The target is a DUF2185 domain-containing protein from Chitinophaga.

Target sequence: MNKKFKLSAKEIVDLIPPMGGALATDKITVDGMKIGYMYREKPINELDSGWRFFEGDEGQEYTNNTKNSGVYNVNTIANYDPTIIPYLLMPIGTKMERIPGTNRFKEVFD

Starting nanobody, numbered sequentially along the chain: QVQLQESGGGLVQPGGSLRLSCAASGTTLTRYLQGWYRQAPGKERELVASIAILDLTAYAESVEGRFTISRDNVKNTLYLQMNSLKPEDTAMYYCRDLNLQSWGQGTQVTVSS

Predicted complex (target, then binder):
């Protein structure tokens, strides 16, 4: 990896027990932006939590390029933005947007 | 080994209040993500409220503003304060820690006139 992550492995502490992997865009892990959109989908395997994390202003071209994202332990993403932690128990199918300027998210429905 | 036991349910009139308790042993609450779930007859369990490290909280939309989750690390106890209760809050209530694989007995909350 030639990405310059905002947090090193030494800076990651245990904020939650092991919960599996998640997808996050580089807006979070490289650019250091807060999570503004997240959803939980059916895990692809037993190692996947189903969580997908975004800053919220990624365009479709950005998100379609897999080089702009990575797979991380959920705990790693929690270190980048601890405000997601109380929502991690939400079920598969949950979609959430940050209420701007707050540490809270609201559920979004199709 | 973490064990959680629910109490504090009962029969209450609409608009009333109840405080649920969940006694924990074998863990330090400040390191775990905990939550309250409920299950009405014929429905799936749903998360009602959660509390995380740094006292970050989240609530189901249906209970926001009426329910408050908290914990007392000295007593090793998780709480759910339920105000302005409605008939649709009738359910079996369960507490859970993220690490637990099993559910306890729960505590029944019944809201009826």
């Amino acid at each position: 990896m030639n990405k310059k992550f905002k947090l090193s492995a030494k800076e990651i502490v245990d904020l939650i027990p092991p919960m599996g992997g998640a997808l996050a865009t580089d807006k979070i892990t490289v650019d250091g932006m807060k999570i503004g959109y997240m959803y939980r989908e059916k895990p692809i395997n037993e190692l996947d939590s189903g969580w997908r994390f975004f800053e919220g202003d990624e365009g479709q071209e950005y998100t379609n390029n897999t080089k702009n994202s990575g797979v991380y332990n959920v705990n790693t993403i929690a270190n980048y933005d601890p405000t997601i932690i109380p929502y991690l128990l939400m079920p598969i199918g949950t979609k959430m947007e940050r209420i701007p300027g707050t540490n809270r998210f609201k559920e979004v429905f199709d | 080994q973490v064990q959680l036991q629910e109490s504090g349910g009962g029969l209450v009139q609409p608009g009333g209040s109840l405080r649920l308790s969940c006694a924990a042993s074998g863990t330090t609450l400040t390191r775990y993500l905990q939550g309250w779930y409920r299950q009405a007859p014929g429905k799936e369990r749903e998360l009602v409220a959660s509390i995380a490290i740094l006292d970050l909280t989240a609530y189901a939309e249906s209970v926001e503003g009426r329910f408050t989750i908290s914990r007392d690390n000295v007593k090793n106890t998780l709480y759910l304060q339920m105000n302005s209760l409605k008939p649709e809050d009738t359910a079996m209530y369960y507490c859970r820690d993220l690490n637990l694989q099993s559910w306890g007995q729960g505590t029944q909350v019944t809201v009826s006139s």

All structures here are computed rather than measured, so every effect on binding is a prediction.

Round 1. Up, down, or flat: predicted binding after L33H?

Prediction: Down, by a lot. In the binder's CDR1, Leu33 rests against the target's Ile85, Pro86 and Leu89. With histidine, no reliable complex emerges, perhaps because a polar ring suits this greasy patch poorly.

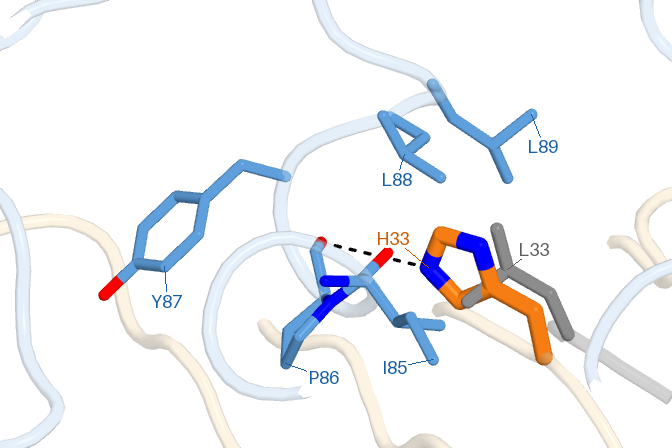
L33H near target Ile85, Pro86 and Leu89, with the old side chain gray, the new one orange and target residues blue. Dashes in these pictures mark polar contacts in a single prediction; only those that persist from model to model count as bonds in the text.

Round 2. Is the L33V variant a poorer modeled binder than the running best?

Prediction: Yes, a poorer binder. Valine keeps the contact with target Leu89 but loses Ile85 and Pro86. It is hydrophobic like leucine, but probably too short to span the patch.

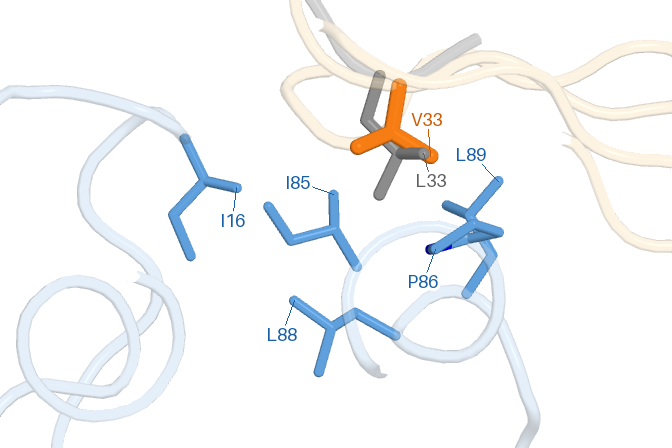
L33V near target Ile85, Pro86 and Leu89.

Round 3. Does S50F leave the binder's predicted affinity intact?

Prediction: No, affinity drops sharply. Ser50 in CDR2 lies against target Pro86 and hydrogen-bonds to its backbone. Phenylalanine cannot make that bond and likely crowds the site, and the variant finds no dependable placement.

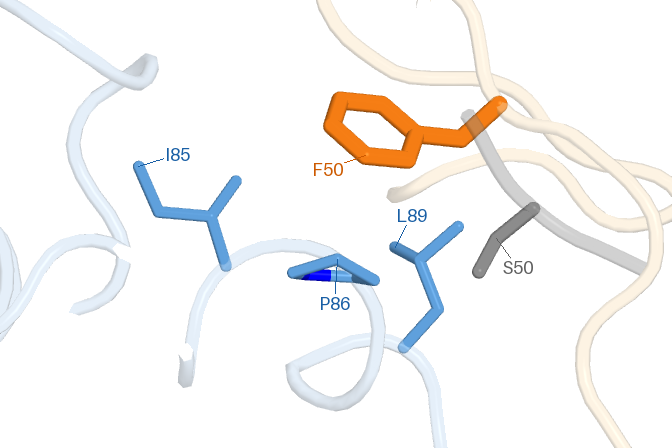
S50F near target Ile85, Pro86 and Leu89.

Round 4. In your opinion, does L98F push modeled affinity up or down?

Prediction: Neither direction, it seems. Leu98 in CDR3 touches target Pro17 and Leu89. Phenylalanine keeps both and also reaches Met19, to no evident benefit.

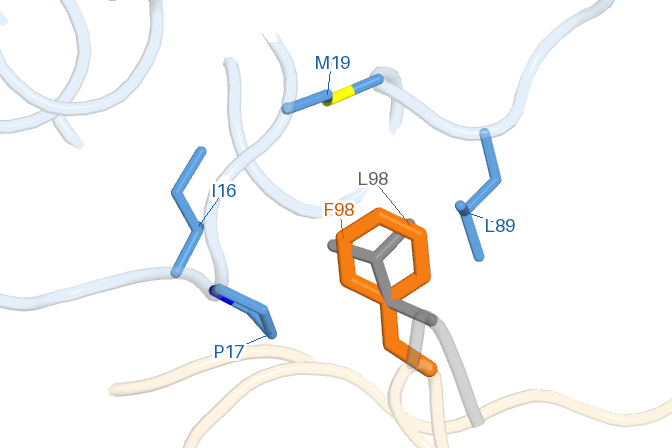
L98F near target Pro17, Met19 and Leu89.

Round 5. Does L98Y disrupt the binder's modeled association with the target?

Prediction: No, association is essentially unaffected. Like phenylalanine, tyrosine adds target Met19 to leucine's partners, Pro17 and Leu89. The position appears to have room for a ring without rewarding it.

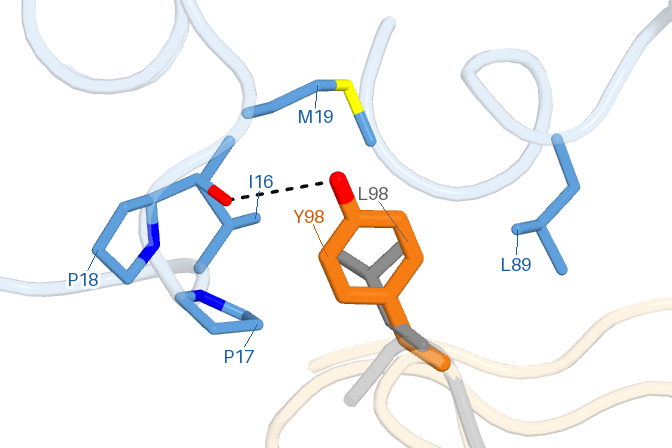
L98Y near target Pro17, Met19 and Leu89.

Round 6. Does S50D sacrifice predicted binding strength?

Prediction: Yes, a great deal. Serine's hydrogen bond to target Pro86 gives way to an uncertain complex. Aspartate is fairly small, but its charged carboxylate cannot donate a hydrogen bond and may be costly to bury.

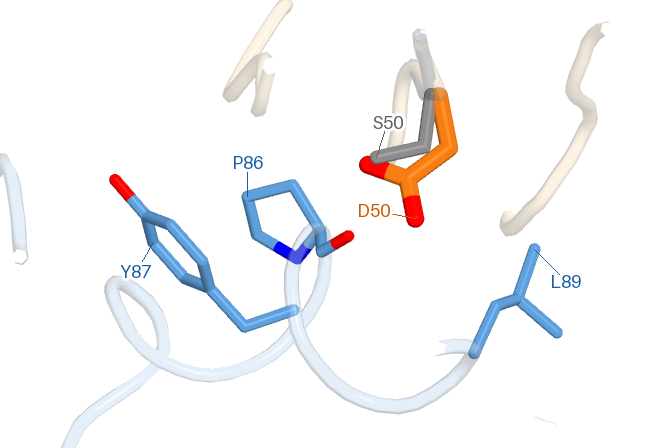
S50D, laid onto the earlier design's pose, near target Pro86, Tyr87 and Leu89.

Round 7. Up, down, or flat: predicted binding after Y32K?

Prediction: Up. Tyr32 in CDR1 touches only target Pro17, whereas lysine lies along Leu15, Ile16 and Pro17. Its flexible chain may follow this loop better than a rigid ring does. Y32K joins the running best.

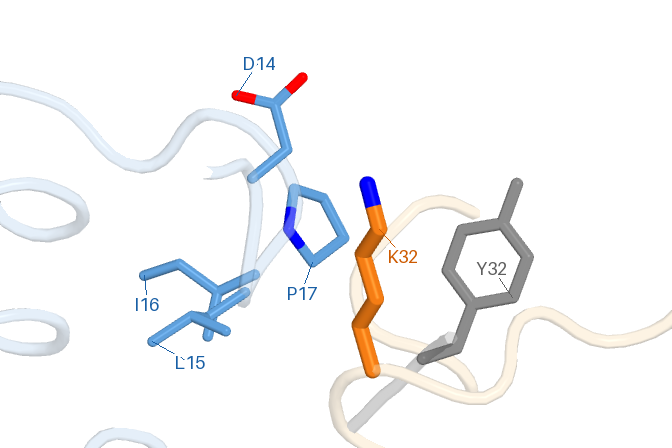
Y32K near target Asp14, Leu15, Ile16 and Pro17.

Round 8. Is the K32R variant a poorer modeled binder than the running best?

Prediction: No, an equivalent binder. Arginine meets the same target residues, Leu15, Ile16 and Pro17, suggesting that either long, positive side chain serves. Lys32 stays.

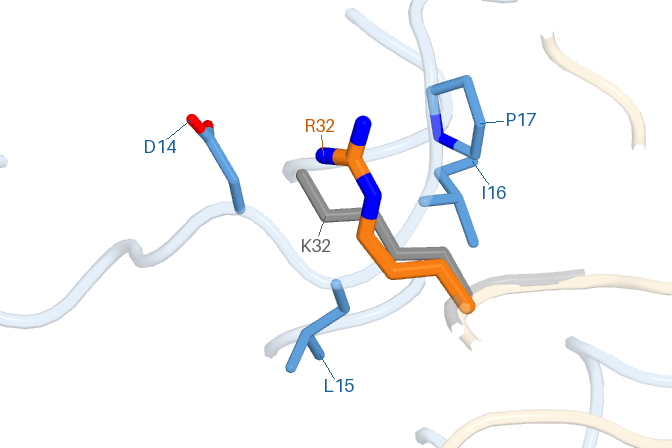
K32R near target Asp14, Leu15, Ile16 and Pro17.

Round 9. Does T57M leave the binder's predicted affinity intact?

Prediction: Yes, affinity is about the same. Thr57 in CDR2 only grazes target Pro86 and Tyr87, as does methionine, so the extra length seems to go unused. Threonine is kept.

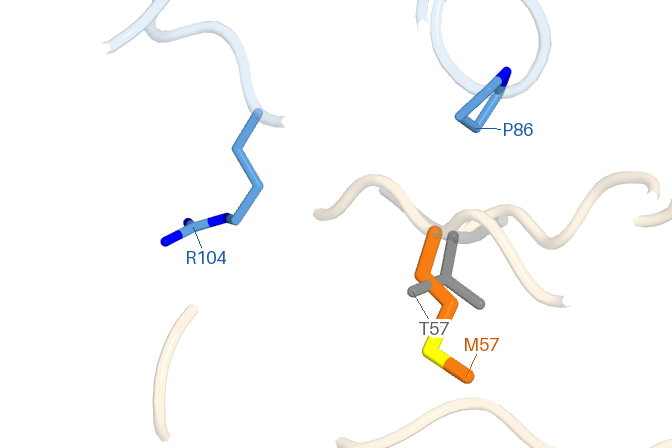
T57M near target Pro86 and Arg104.

Round 10. Would you expect L33M to push affinity up or down?

Prediction: Down. In the running best, Leu33 contacts target Ile85 and Leu89, and methionine adds Leu88, so lost contacts do not explain the result. Taken with histidine and valine, it suggests that leucine's particular size and branching matter.

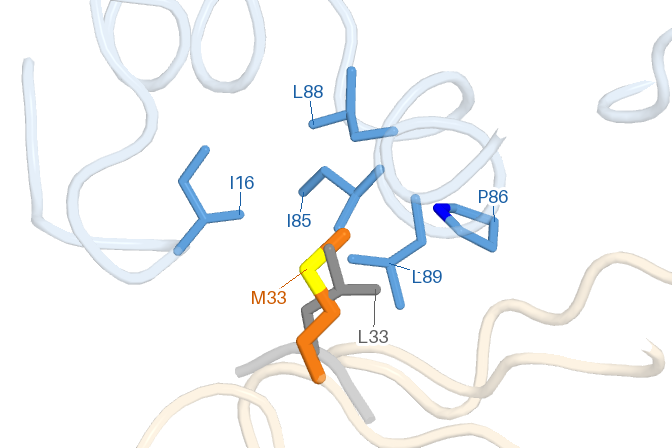
L33M near target Ile85, Leu88 and Leu89.

Round 11. Does A58G disrupt the binder's modeled association with the target?

Prediction: Yes, severely. Ala58 in CDR2 nestles against target Pro86 and Tyr87, and with glycine the complex can no longer be modeled convincingly. Removing the methyl group may leave a gap and loosen the binder's backbone.

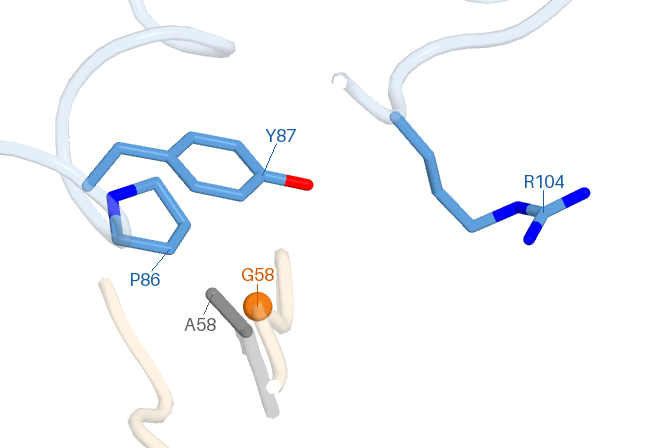
A58G near target Pro86, Tyr87 and Arg104.

Round 12. Does I53K sacrifice predicted binding strength?

Prediction: Yes, strength is sacrificed. Ile53 in CDR2 bridges target Leu15 and Ile85, while lysine retains only Leu15. A branched hydrocarbon probably suits these nonpolar neighbors better than a chain with a charged tip.

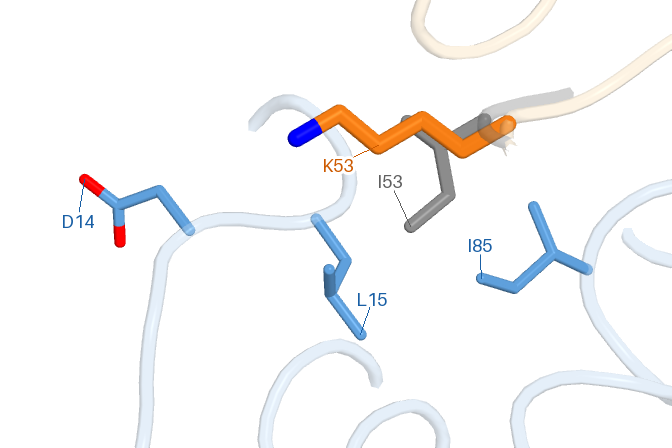
I53K near target Asp14, Leu15 and Ile85.

Round 13. Up, down, or flat: predicted binding after S50L?

Prediction: Far down. Leucine removes the hydroxyl that bonds to the backbone of target Pro86, and no trustworthy complex results. Aromatic, acidic and aliphatic replacements all fare badly, which points to a need for serine's small size, its hydrogen bond, or both.

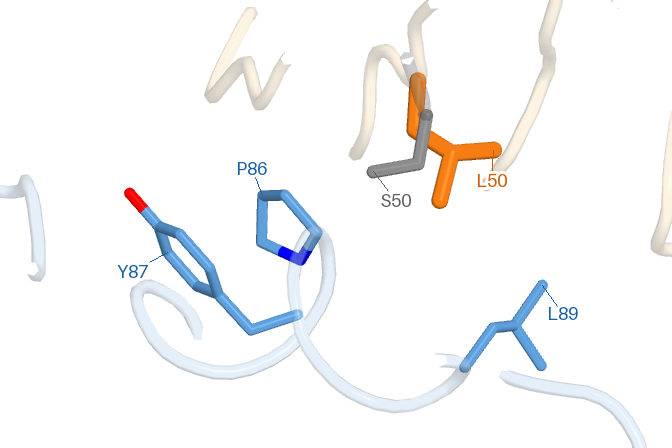
S50L near target Pro86, Tyr87 and Leu89.

Round 14. Is the N99Y variant a poorer modeled binder than the running best?

Prediction: No, it is a better binder. Asn99 in CDR3 touches only target Pro17. Tyrosine covers Ile16 as well and hydrogen-bonds to its backbone, a plausible source of the gain. Elsewhere, binder Lys32 loses its packing against Leu15, Ile16 and Pro17, while binder Glu61 in the framework picks up target Phe109. N99Y is carried forward.

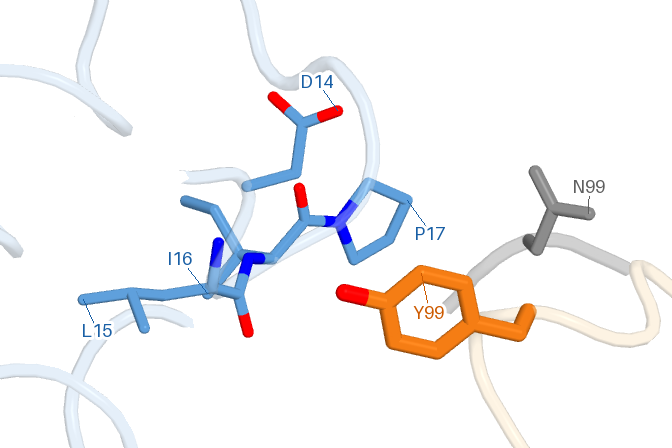
N99Y near target Leu15, Ile16 and Pro17.

Round 15. Does L98E leave the binder's predicted affinity intact?

Prediction: No, affinity actually increases. Glutamate touches target Pro17 and Leu89 just as leucine does, so the contacts leave the gain unexplained. Since larger rings bring nothing here, the position may be partly exposed, letting the carbon chain pack while the charge faces water. L98E enters the running best.

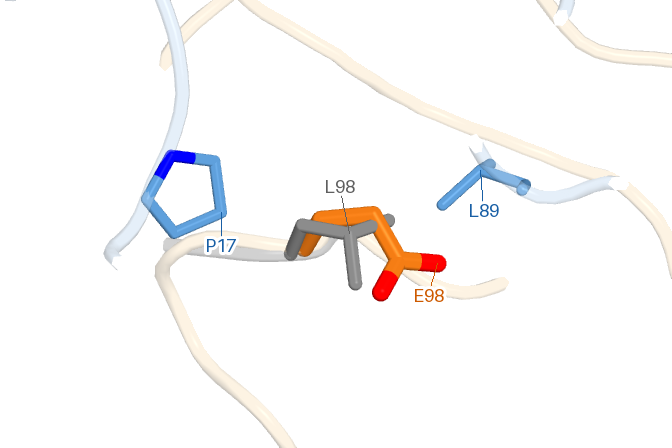
L98E near target Pro17 and Leu89.

Round 16. In your view, do L29F, Q34E and L100Y together push modeled affinity up or down?

Prediction: Up. Positions 29 and 34 in CDR1 and 100 in CDR3 have no consistent contact with the target before or after. The effect may be indirect, through the shape of the binder's loops, and no single mutation can be credited. All three are kept.

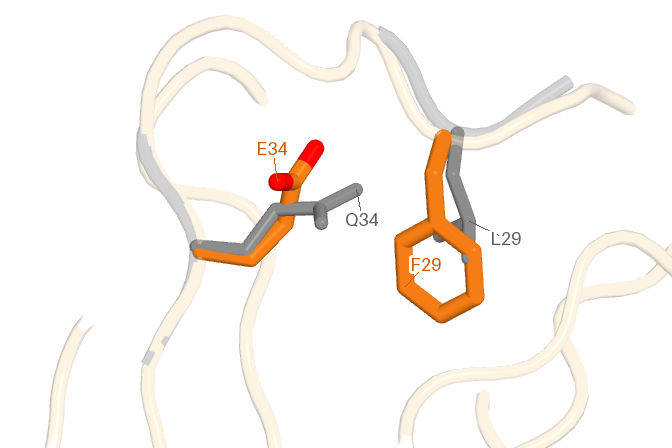
L29F and Q34E, with no target residue close enough to be drawn.

The best design overall carries L29F, Y32K, Q34E, L98E, N99Y and L100Y. It is predicted to bind far better than the starting nanobody, with a confidently modeled interface.

Final sequence: QVQLQESGGGLVQPGGSLRLSCAASGTTFTRKLEGWYRQAPGKERELVASIAILDLTAYAESVEGRFTISRDNVKNTLYLQMNSLKPEDTAMYYCRDEYYQSWGQGTQVTVSS

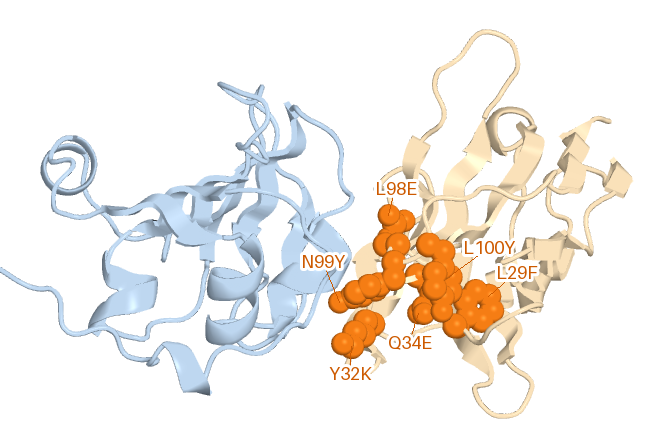
The whole final complex, with the target pale blue, the binder pale orange and side chains that differ from the start as orange spheres.

The predictions favor a close, mostly nonpolar fit around the target's Ile85, Pro86, Tyr87 and Leu89. On the binder, that means leucine at 33, a branched hydrophobe like isoleucine at 53, alanine's methyl at 58, and serine at 50 to bond with the backbone of Pro86. Binder Leu47, Ala52 and Leu56 also line this surface, though they are untested.

The target's loop from Asp14 to Pro17 offers more room for change. Here the models favor tyrosine at binder position 99, packing on the loop and bonding to the backbone of Ile16, and glutamate at 98. Position 32 does well with lysine or arginine, and in the final design Lys32 hydrogen-bonds to the backbone of target Asp14.

The predictions argue against bulk or negative charge at 50, histidine, valine or methionine at 33, lysine at 53 and glycine at 58. Rings at 98 and methionine at 57 bring no expected gain: touching more of this target, or offering it a larger side chain, is not enough in itself.